The target is an archaeal phosphomevalonate dehydratase: MAGRIIHPGNCKGPILYTEVPLLIYGGIDVSTGIILEEGHPLQGECIQDKILVFPRAKGSTVGSYTLLQVKANHQAPMAIINEHCEPIIATGVIMARIPCIDEIDIKRLKHANQLEIKEGNIMYC

The starting nanobody, numbered sequentially rather than by an antibody scheme: DVQLQESGGGLVQAGGSLRLSCAASGSISRFNVMGWWRQAPGKEREFVARIKKSGATKLADSVKGRFTISIDSAENTLALQMNRLKPEDTAVYYCFAIKKNIYWGQGTQVTVSS

Modelled complex:
């Protein structure tokens, strides 16, 4: 399947999937990549080297800085797949060089364990 | 302030068992998530297991069927029961707890000899 390329990149790896919007700023520990957001289904999971799949970010006015920090700390996700990537998050993935595709029906990825992203195409593994 | 203290680490032969405990200052019932991470020499840290306040558990694929995570409310401790230990389980094991922030213990060494 394919969507809108926010930042290009090829990768293959394990999925980390949620249908719940994700708080980027204040919701992710930048030194460990651990999701801290209280009440979130993925609380306690680590985003490092995952293909991170979520519908959209929430509370996002400084989320770009969070993405830069996790990248600098070697805790960044391998790629991000969204239903909608907000402009400030798009800025963050471009600046941090994190591959990102949006306009994806993420529910089609719900049962995947591994994904490959190649030239803007998302493939089941 | 939150202080976490691991115990139960040590040297064990392959196939053996260890039980790690994590004590917290104050009631552990205040945390939304507690769990264990580990770091082997020369490797990045990896997730081992976590338990939510609801009782829901998750374990890493590499330890499923061998490790069990639990909370002992009477002892106010988080536990990790580690069975059928393998040399690749050798690591420093860190307790963590999450409420608003994440808190870490100092780690306990687990060494599994072949």
């Amino acid at each position: 399947m394919a969507g809108r390329i926010i930042h290009p990149g090829n990768c293959k790896g394990p999925i980390l999937y949620t249908e719940v919007p994700l708080l980027i700023y204040g919701g992710i520990d930048v030194s460990t990549g651990i999701i801290l957001e209280e009440g979130h289904p993925l609380q306690g999971e680590c985003i490092q080297d995952k293909i991170l799949v979520f519908p959209r970010a929430k509370g996002s006015t400084v989320g770009s800085y969070t993405l830069l920090q996790v990248k600098a700390n070697h805790q960044a996700p391998m790629a991000i797949i969204n239903e909608h990537c907000e402009p400030i998050i798009a800025t963050g993935v471009i600046m941090a060089r994190i591959p990102c595709i949006d306009e994806i029906d993420i529910k089609r990825l719900k049962h995947a364990n591994q994904l490959e992203i190649k030239e803007g195409n998302i493939m089941y593994c | 302030d939150v202080q976490l203290q691991e115990s139960g680490g040590g040297l064990v032969q392959a196939g053996g068992s260890l039980r790690l405990s994590c004590a917290a200052s104050g009631s552990i019932s205040r945390f939304n998530v507690m769990g264990w991470w580990r770091q082997a020499p020369g490797k990045e840290r990896e997730f081992v297991a976590r338990i939510k306040k609801s009782g829901a558990t998750k374990l890493a694929d590499s330890v499923k069927g061998r490790f069990t995570i639990s909370i002992d409310s009477a002892e106010n401790t988080l536990a990790l029961q580690m069975n059928r230990l393998k040399p690749e389980d050798t690591a420093v094991y860190y307790c963590f707890a999450i409420k608003k922030n994440i808190y870490w213990g100092q780690g306990t060494q687990v060494t599994v000899s072949s």

All structures and binding effects here are computed predictions that still need testing in the lab.

The first variant, K52R in the nanobody's CDR2 loop, has stronger predicted binding. Lysine hydrogen-bonds to the backbone of target P41. Arginine keeps that bond, reaches the backbone of target Q43 and forms a salt bridge with target E45. Its broad, positively charged tip can engage several oxygens at once, which probably explains the gain. This becomes the working design.

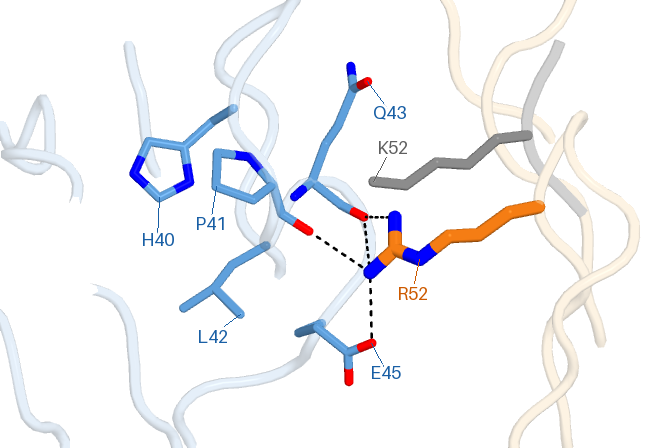
K52R near target P41, Q43 and E45, with the old side chain in gray, the new one in orange and target residues in blue. In every panel, a dashed line is a polar contact in that particular model; the text follows the consensus of the predictions, so the two can differ.

I102L, in CDR3, leaves predicted binding about the same. Isoleucine rests against target I34 and L36, while leucine keeps L36 and trades I34 for D29. These equally sized hydrophobic side chains seem to offer comparable packing, and the working design keeps I102.

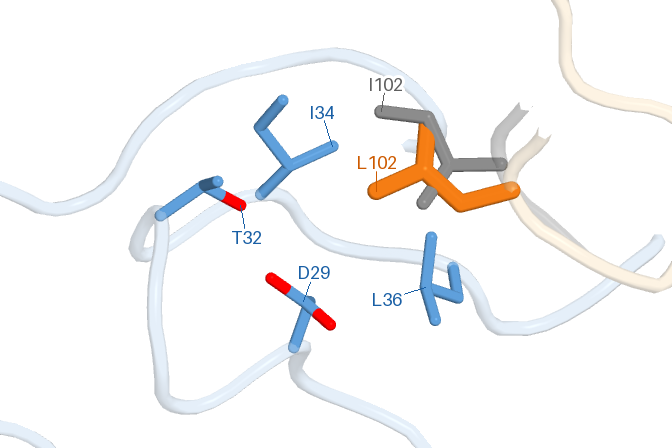
I102L beside target D29, T32, I34 and L36.

With N32L+R52L+I102W, one mutation in each CDR, predicted binding is much weaker. The variant cannot be placed reliably on the target, so its contacts are unknown. Leucine side chains cannot reproduce N32's hydrogen bond to target Q43 or the polar network of R52, and tryptophan may crowd target I34 and L36. Any of these could contribute.

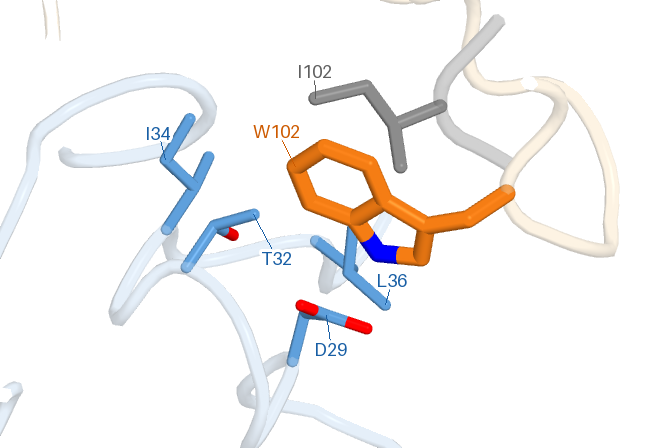
The I102W mutation with target D29, T32, I34 and L36.

I98V, in CDR3, weakens predicted binding. Isoleucine lies against target L36 and Q43, but valine, a carbon smaller, touches only Q43. Losing the hydrophobic contact with L36 is the likely cost in this version of the loop.

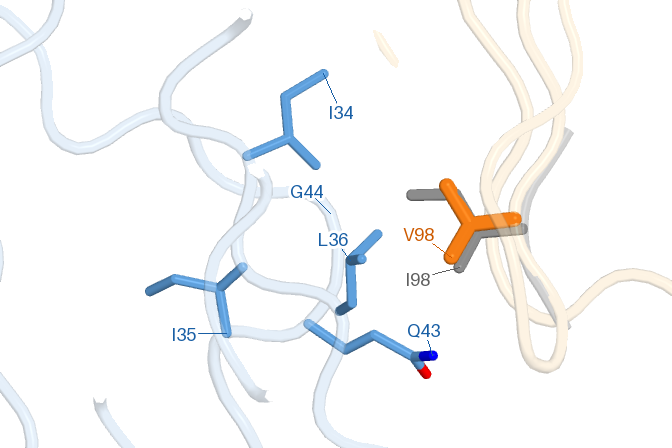
I98V among target I34, L36, Q43 and G44.

Predicted binding falls sharply with R52E, and no dependable bound arrangement emerges. Glutamate cannot donate the hydrogen bonds that arginine gives to the backbone of target P41 and Q43. It also brings a negative charge to a position that faced target E45, probably turning attraction into repulsion.

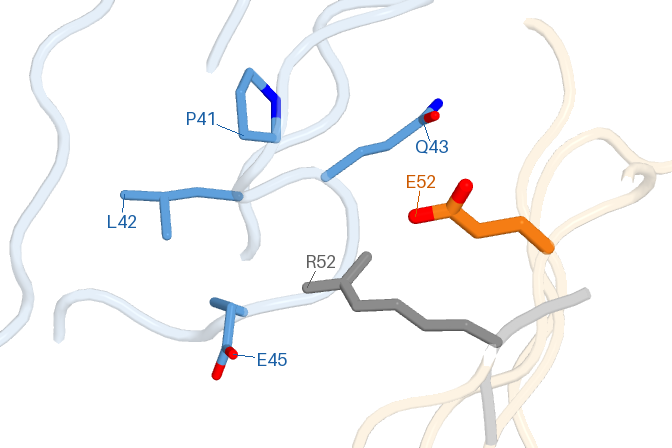
R52E near target P41, L42, Q43 and E45.

R52D also makes predicted binding much weaker, leaving the nanobody's placement uncertain. Aspartate has glutamate's charge on a shorter side chain, so the same reasoning plausibly applies: it can replace neither arginine's bonds to the target backbone nor its salt bridge with target E45. R52 stays.

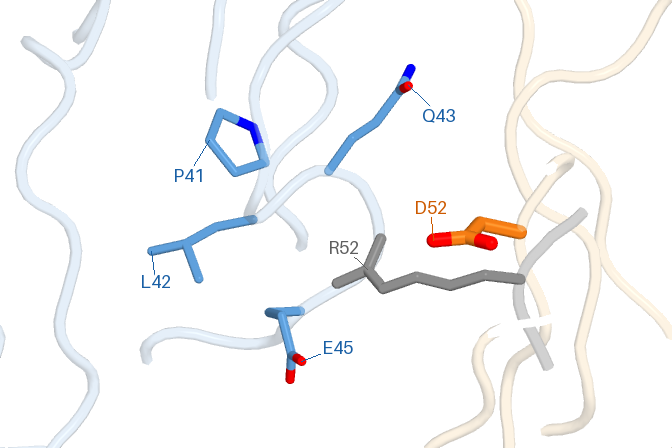
R52D alongside target P41, L42, Q43 and E45.

The variant N32Y+R52K+K100R is predicted to bind far more weakly, and yields no trustworthy complex to inspect. It puts a bulky ring where N32 bonded to target Q43, restores the less connected lysine at position 52, and alters a CDR3 residue that only grazed target L36 and E38. Losing R52 is a reasonable suspect, but the effects are not separated here.

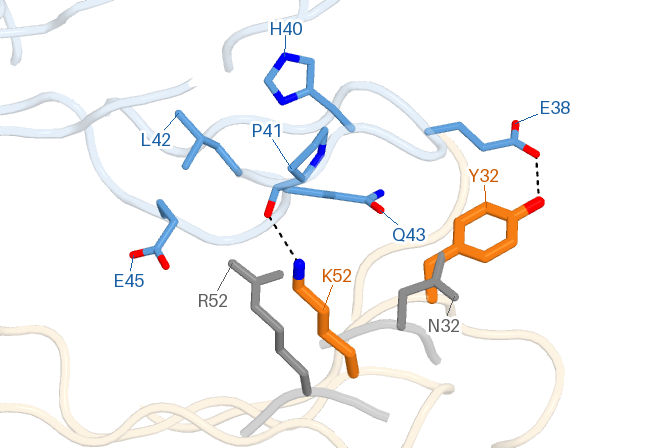
R52K and N32Y with target E38, P41, Q43 and E45.

Combining I98V+K100R+I102L in CDR3 makes predicted binding much stronger. Where K100 only brushed the target, R100 forms a salt bridge with E38. V98 holds both L36 and Q43 on the target, and L102 settles against D29, T32 and I34, giving up L36. Elsewhere, nanobody N32 gains a hydrogen bond to target E38, and framework R45 meets target T32 and bonds to its backbone.

Alone, I98V was unfavorable and I102L neutral. The salt bridge may drive the gain, or the mutations may reseat the loop together, so none earns sole credit. All three enter the working design.

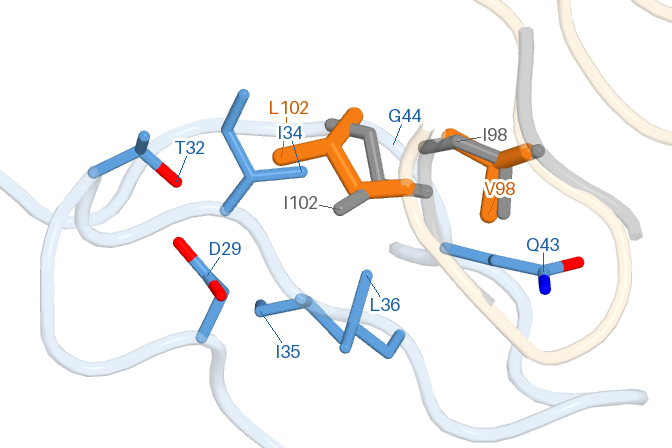
I102L and I98V facing target D29, T32, I34, L36 and Q43.

R52K+A56D+R100K gives much weaker predicted binding, with no clear docking position. It swaps out the arginines that paired with target E45 and E38, and adds a negative charge at a CDR2 position that had no stable contact. Lysine preserves charge but perhaps not the necessary geometry, and the aspartate may be unwelcome near an acidic surface.

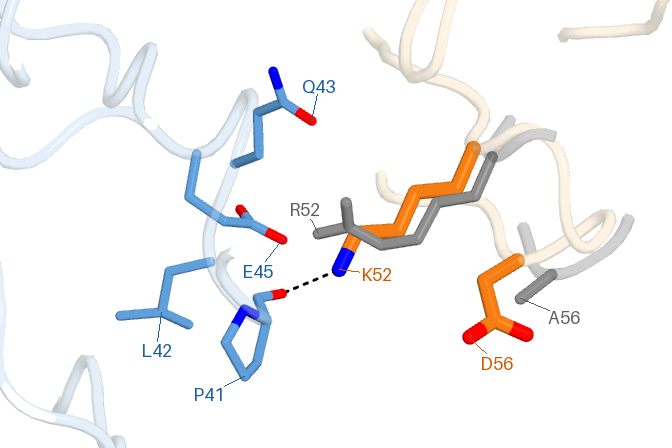
R52K and A56D with target P41, L42, Q43 and E45.

K99N, in CDR3, strengthens predicted binding. Asparagine keeps this position's backbone hydrogen bond to target Q43 but gives up lysine's salt bridge with target E38, while neighboring R100 now lies against that glutamate. The contacts do not fully explain the gain, though adjacent positive side chains may have been competing for E38. N99 joins the working design.

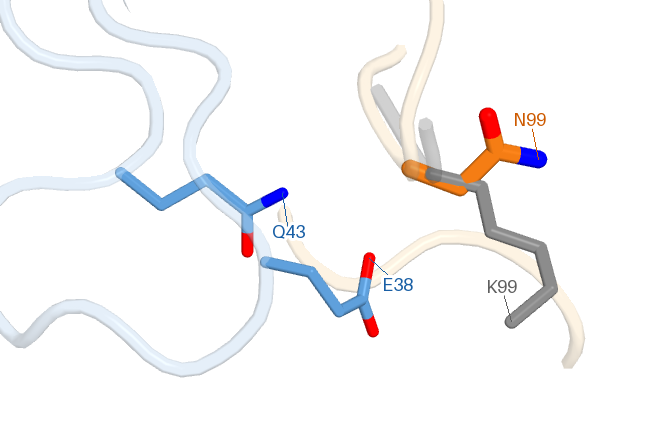
K99N next to target E38 and Q43.

For R50K+R52G+N99D, predicted binding is far weaker. In CDR2, K50 retains R50's salt bridge with target E45 and even takes over the bonds to the backbone of P41 and Q43, but G52 makes no lasting contact. D99 loses the backbone bond to target Q43, nanobody N32 also lets go of Q43, and R100 no longer rests on target E38. Lysine's partial substitution for R52 apparently cannot cover the combined losses.

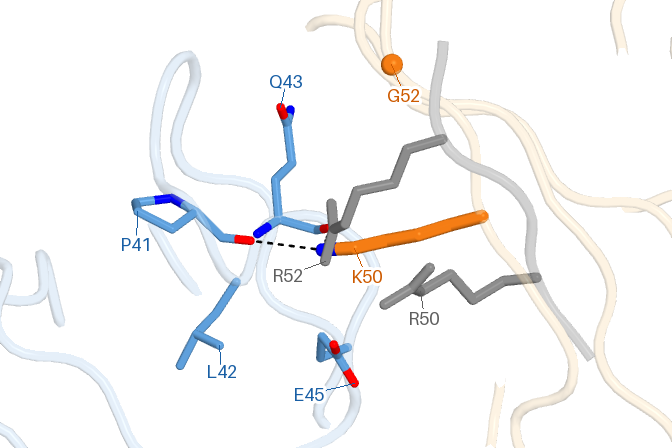
R50K and R52G near target P41, L42, Q43 and E45.

K58N, in CDR2, greatly weakens predicted binding. Lysine forms a salt bridge with target E45, which the shorter, neutral asparagine hardly reaches. Nanobody R50 picks up some packing against E45, evidently too little to compensate. Even with R50 and R52 at the same glutamate, K58 appears to matter.

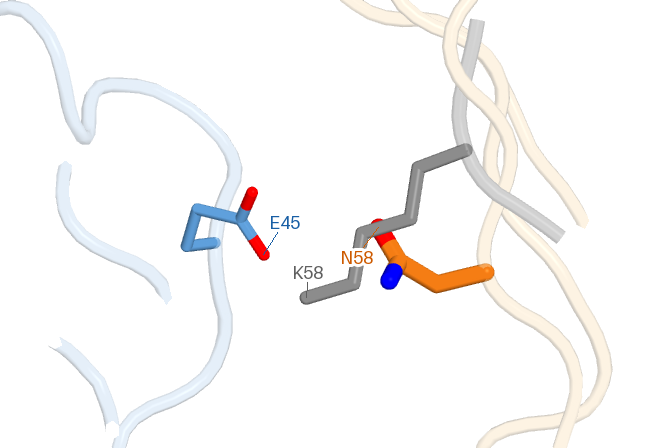
K58N and target E45.

With V33A, in CDR1, predicted binding drops steeply and the bound orientation becomes uncertain. Valine sits against target G44, where the lack of a side chain allows a close approach to the backbone. Alanine is probably too small to fill that space, and V33 is retained.

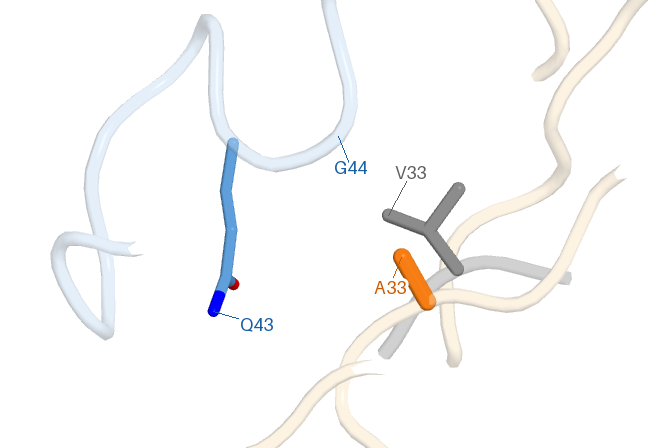
V33A beside target Q43 and G44.

Predicted binding is essentially unchanged by T57I. Although this CDR2 position adjoins K58, neither threonine nor isoleucine makes a consistent contact with the target, so the added hydrophobic surface presumably has nothing to act on. The working design keeps T57.

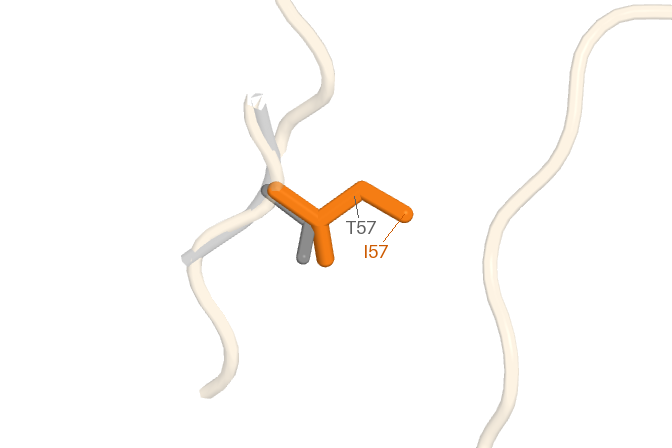
T57I, with no target residue close enough to draw.

N32L+R50S+R52K leads to much weaker predicted binding and no reliable model of the complex. Leucine cannot make N32's hydrogen bonds to target E38 and Q43, serine lacks the charge that paired R50 with target E45, and lysine offers fewer bonding directions than R52. The damage may well be shared.

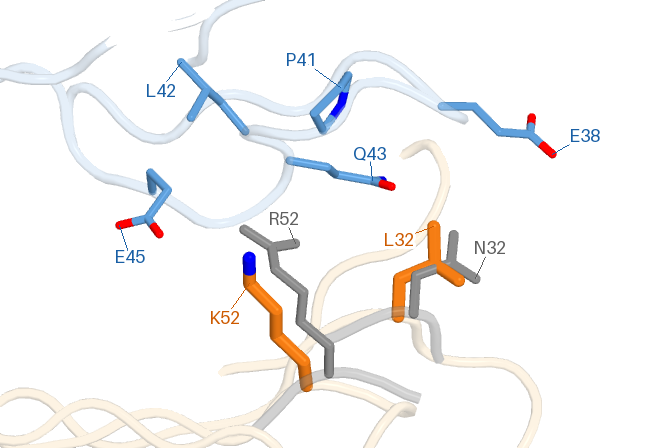
R52K and N32L near target E38, P41, Q43 and E45.

R52S leaves predicted binding far weaker, without a convincing fit to the target. Serine is neutral and likely too short to span target P41, Q43 and E45 as arginine does. This suggests that repulsion was not the only problem with the acidic substitutions.

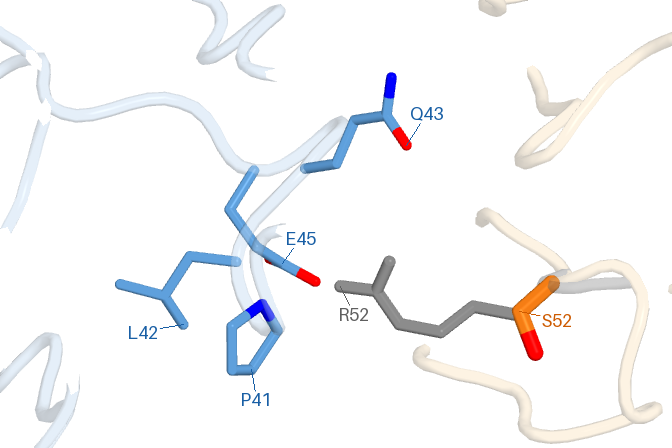
R52S laid onto the working design's pose, with target P41, L42, Q43 and E45.

R52K on its own makes predicted binding much weaker. Lysine still bonds to the backbone of target P41, but the Q43 bond and the E45 salt bridge disappear, reversing the first variant's gains. Positive charge alone seems insufficient without arginine's reach and shape.

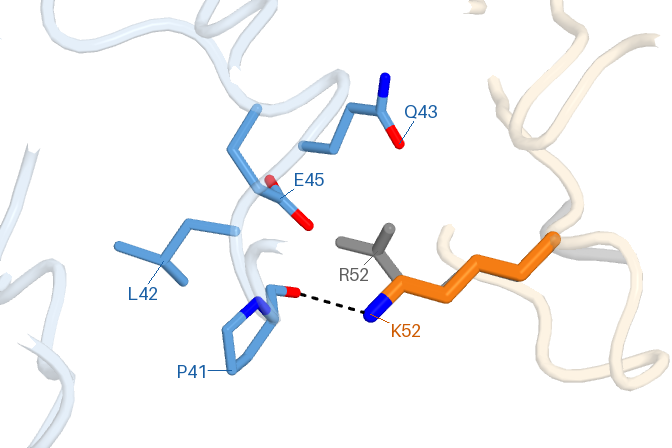
R52K facing target P41, L42, Q43 and E45.

The best design overall is therefore K52R+I98V+K99N+K100R+I102L. Its predicted binding is much stronger than the starting nanobody's, and its interface is modelled with confidence.

Its sequence is: DVQLQESGGGLVQAGGSLRLSCAASGSISRFNVMGWWRQAPGKEREFVARIRKSGATKLADSVKGRFTISIDSAENTLALQMNRLKPEDTAVYYCFAVNRNLYWGQGTQVTVSS

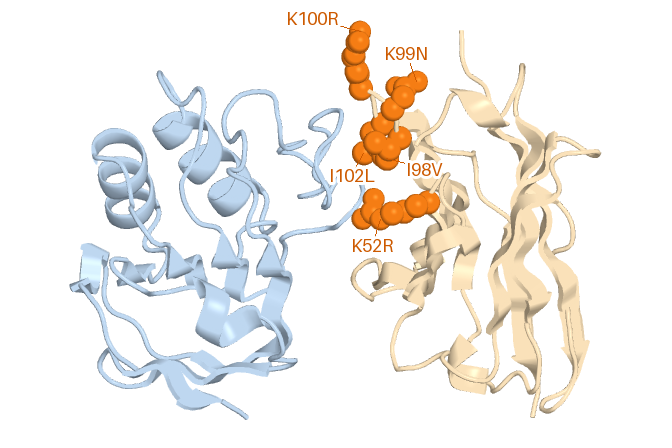
The final complex, with the target in pale blue, the nanobody in pale orange and side chains that differ from the start as orange spheres.

On these target loops, the predictions favor a binder that surrounds E45 with long, positive side chains: R50, R52 and K58. Position 52 has the clearest preference, since arginine, which also bonds to the backbone of target P41 and Q43, outperforms every alternative tried. Lysine at 58 and valine at 33, against target G44, are each supported by a single mutation. R50 and N32, which hydrogen-bonds to target E38 and Q43, look worth keeping, though they were changed only in combinations.

In CDR3, the favored arrangement is V98, R100 and L102 as a set, with neutral N99. It places modest hydrophobic side chains by target L36 and I34 and an arginine against E38, while framework W37 and W104, never mutated, also cover target I34. The predictions argue against acidic or short residues at 52, against treating lysine there as equivalent to arginine, and against shrinking V33 or removing the charge of K58.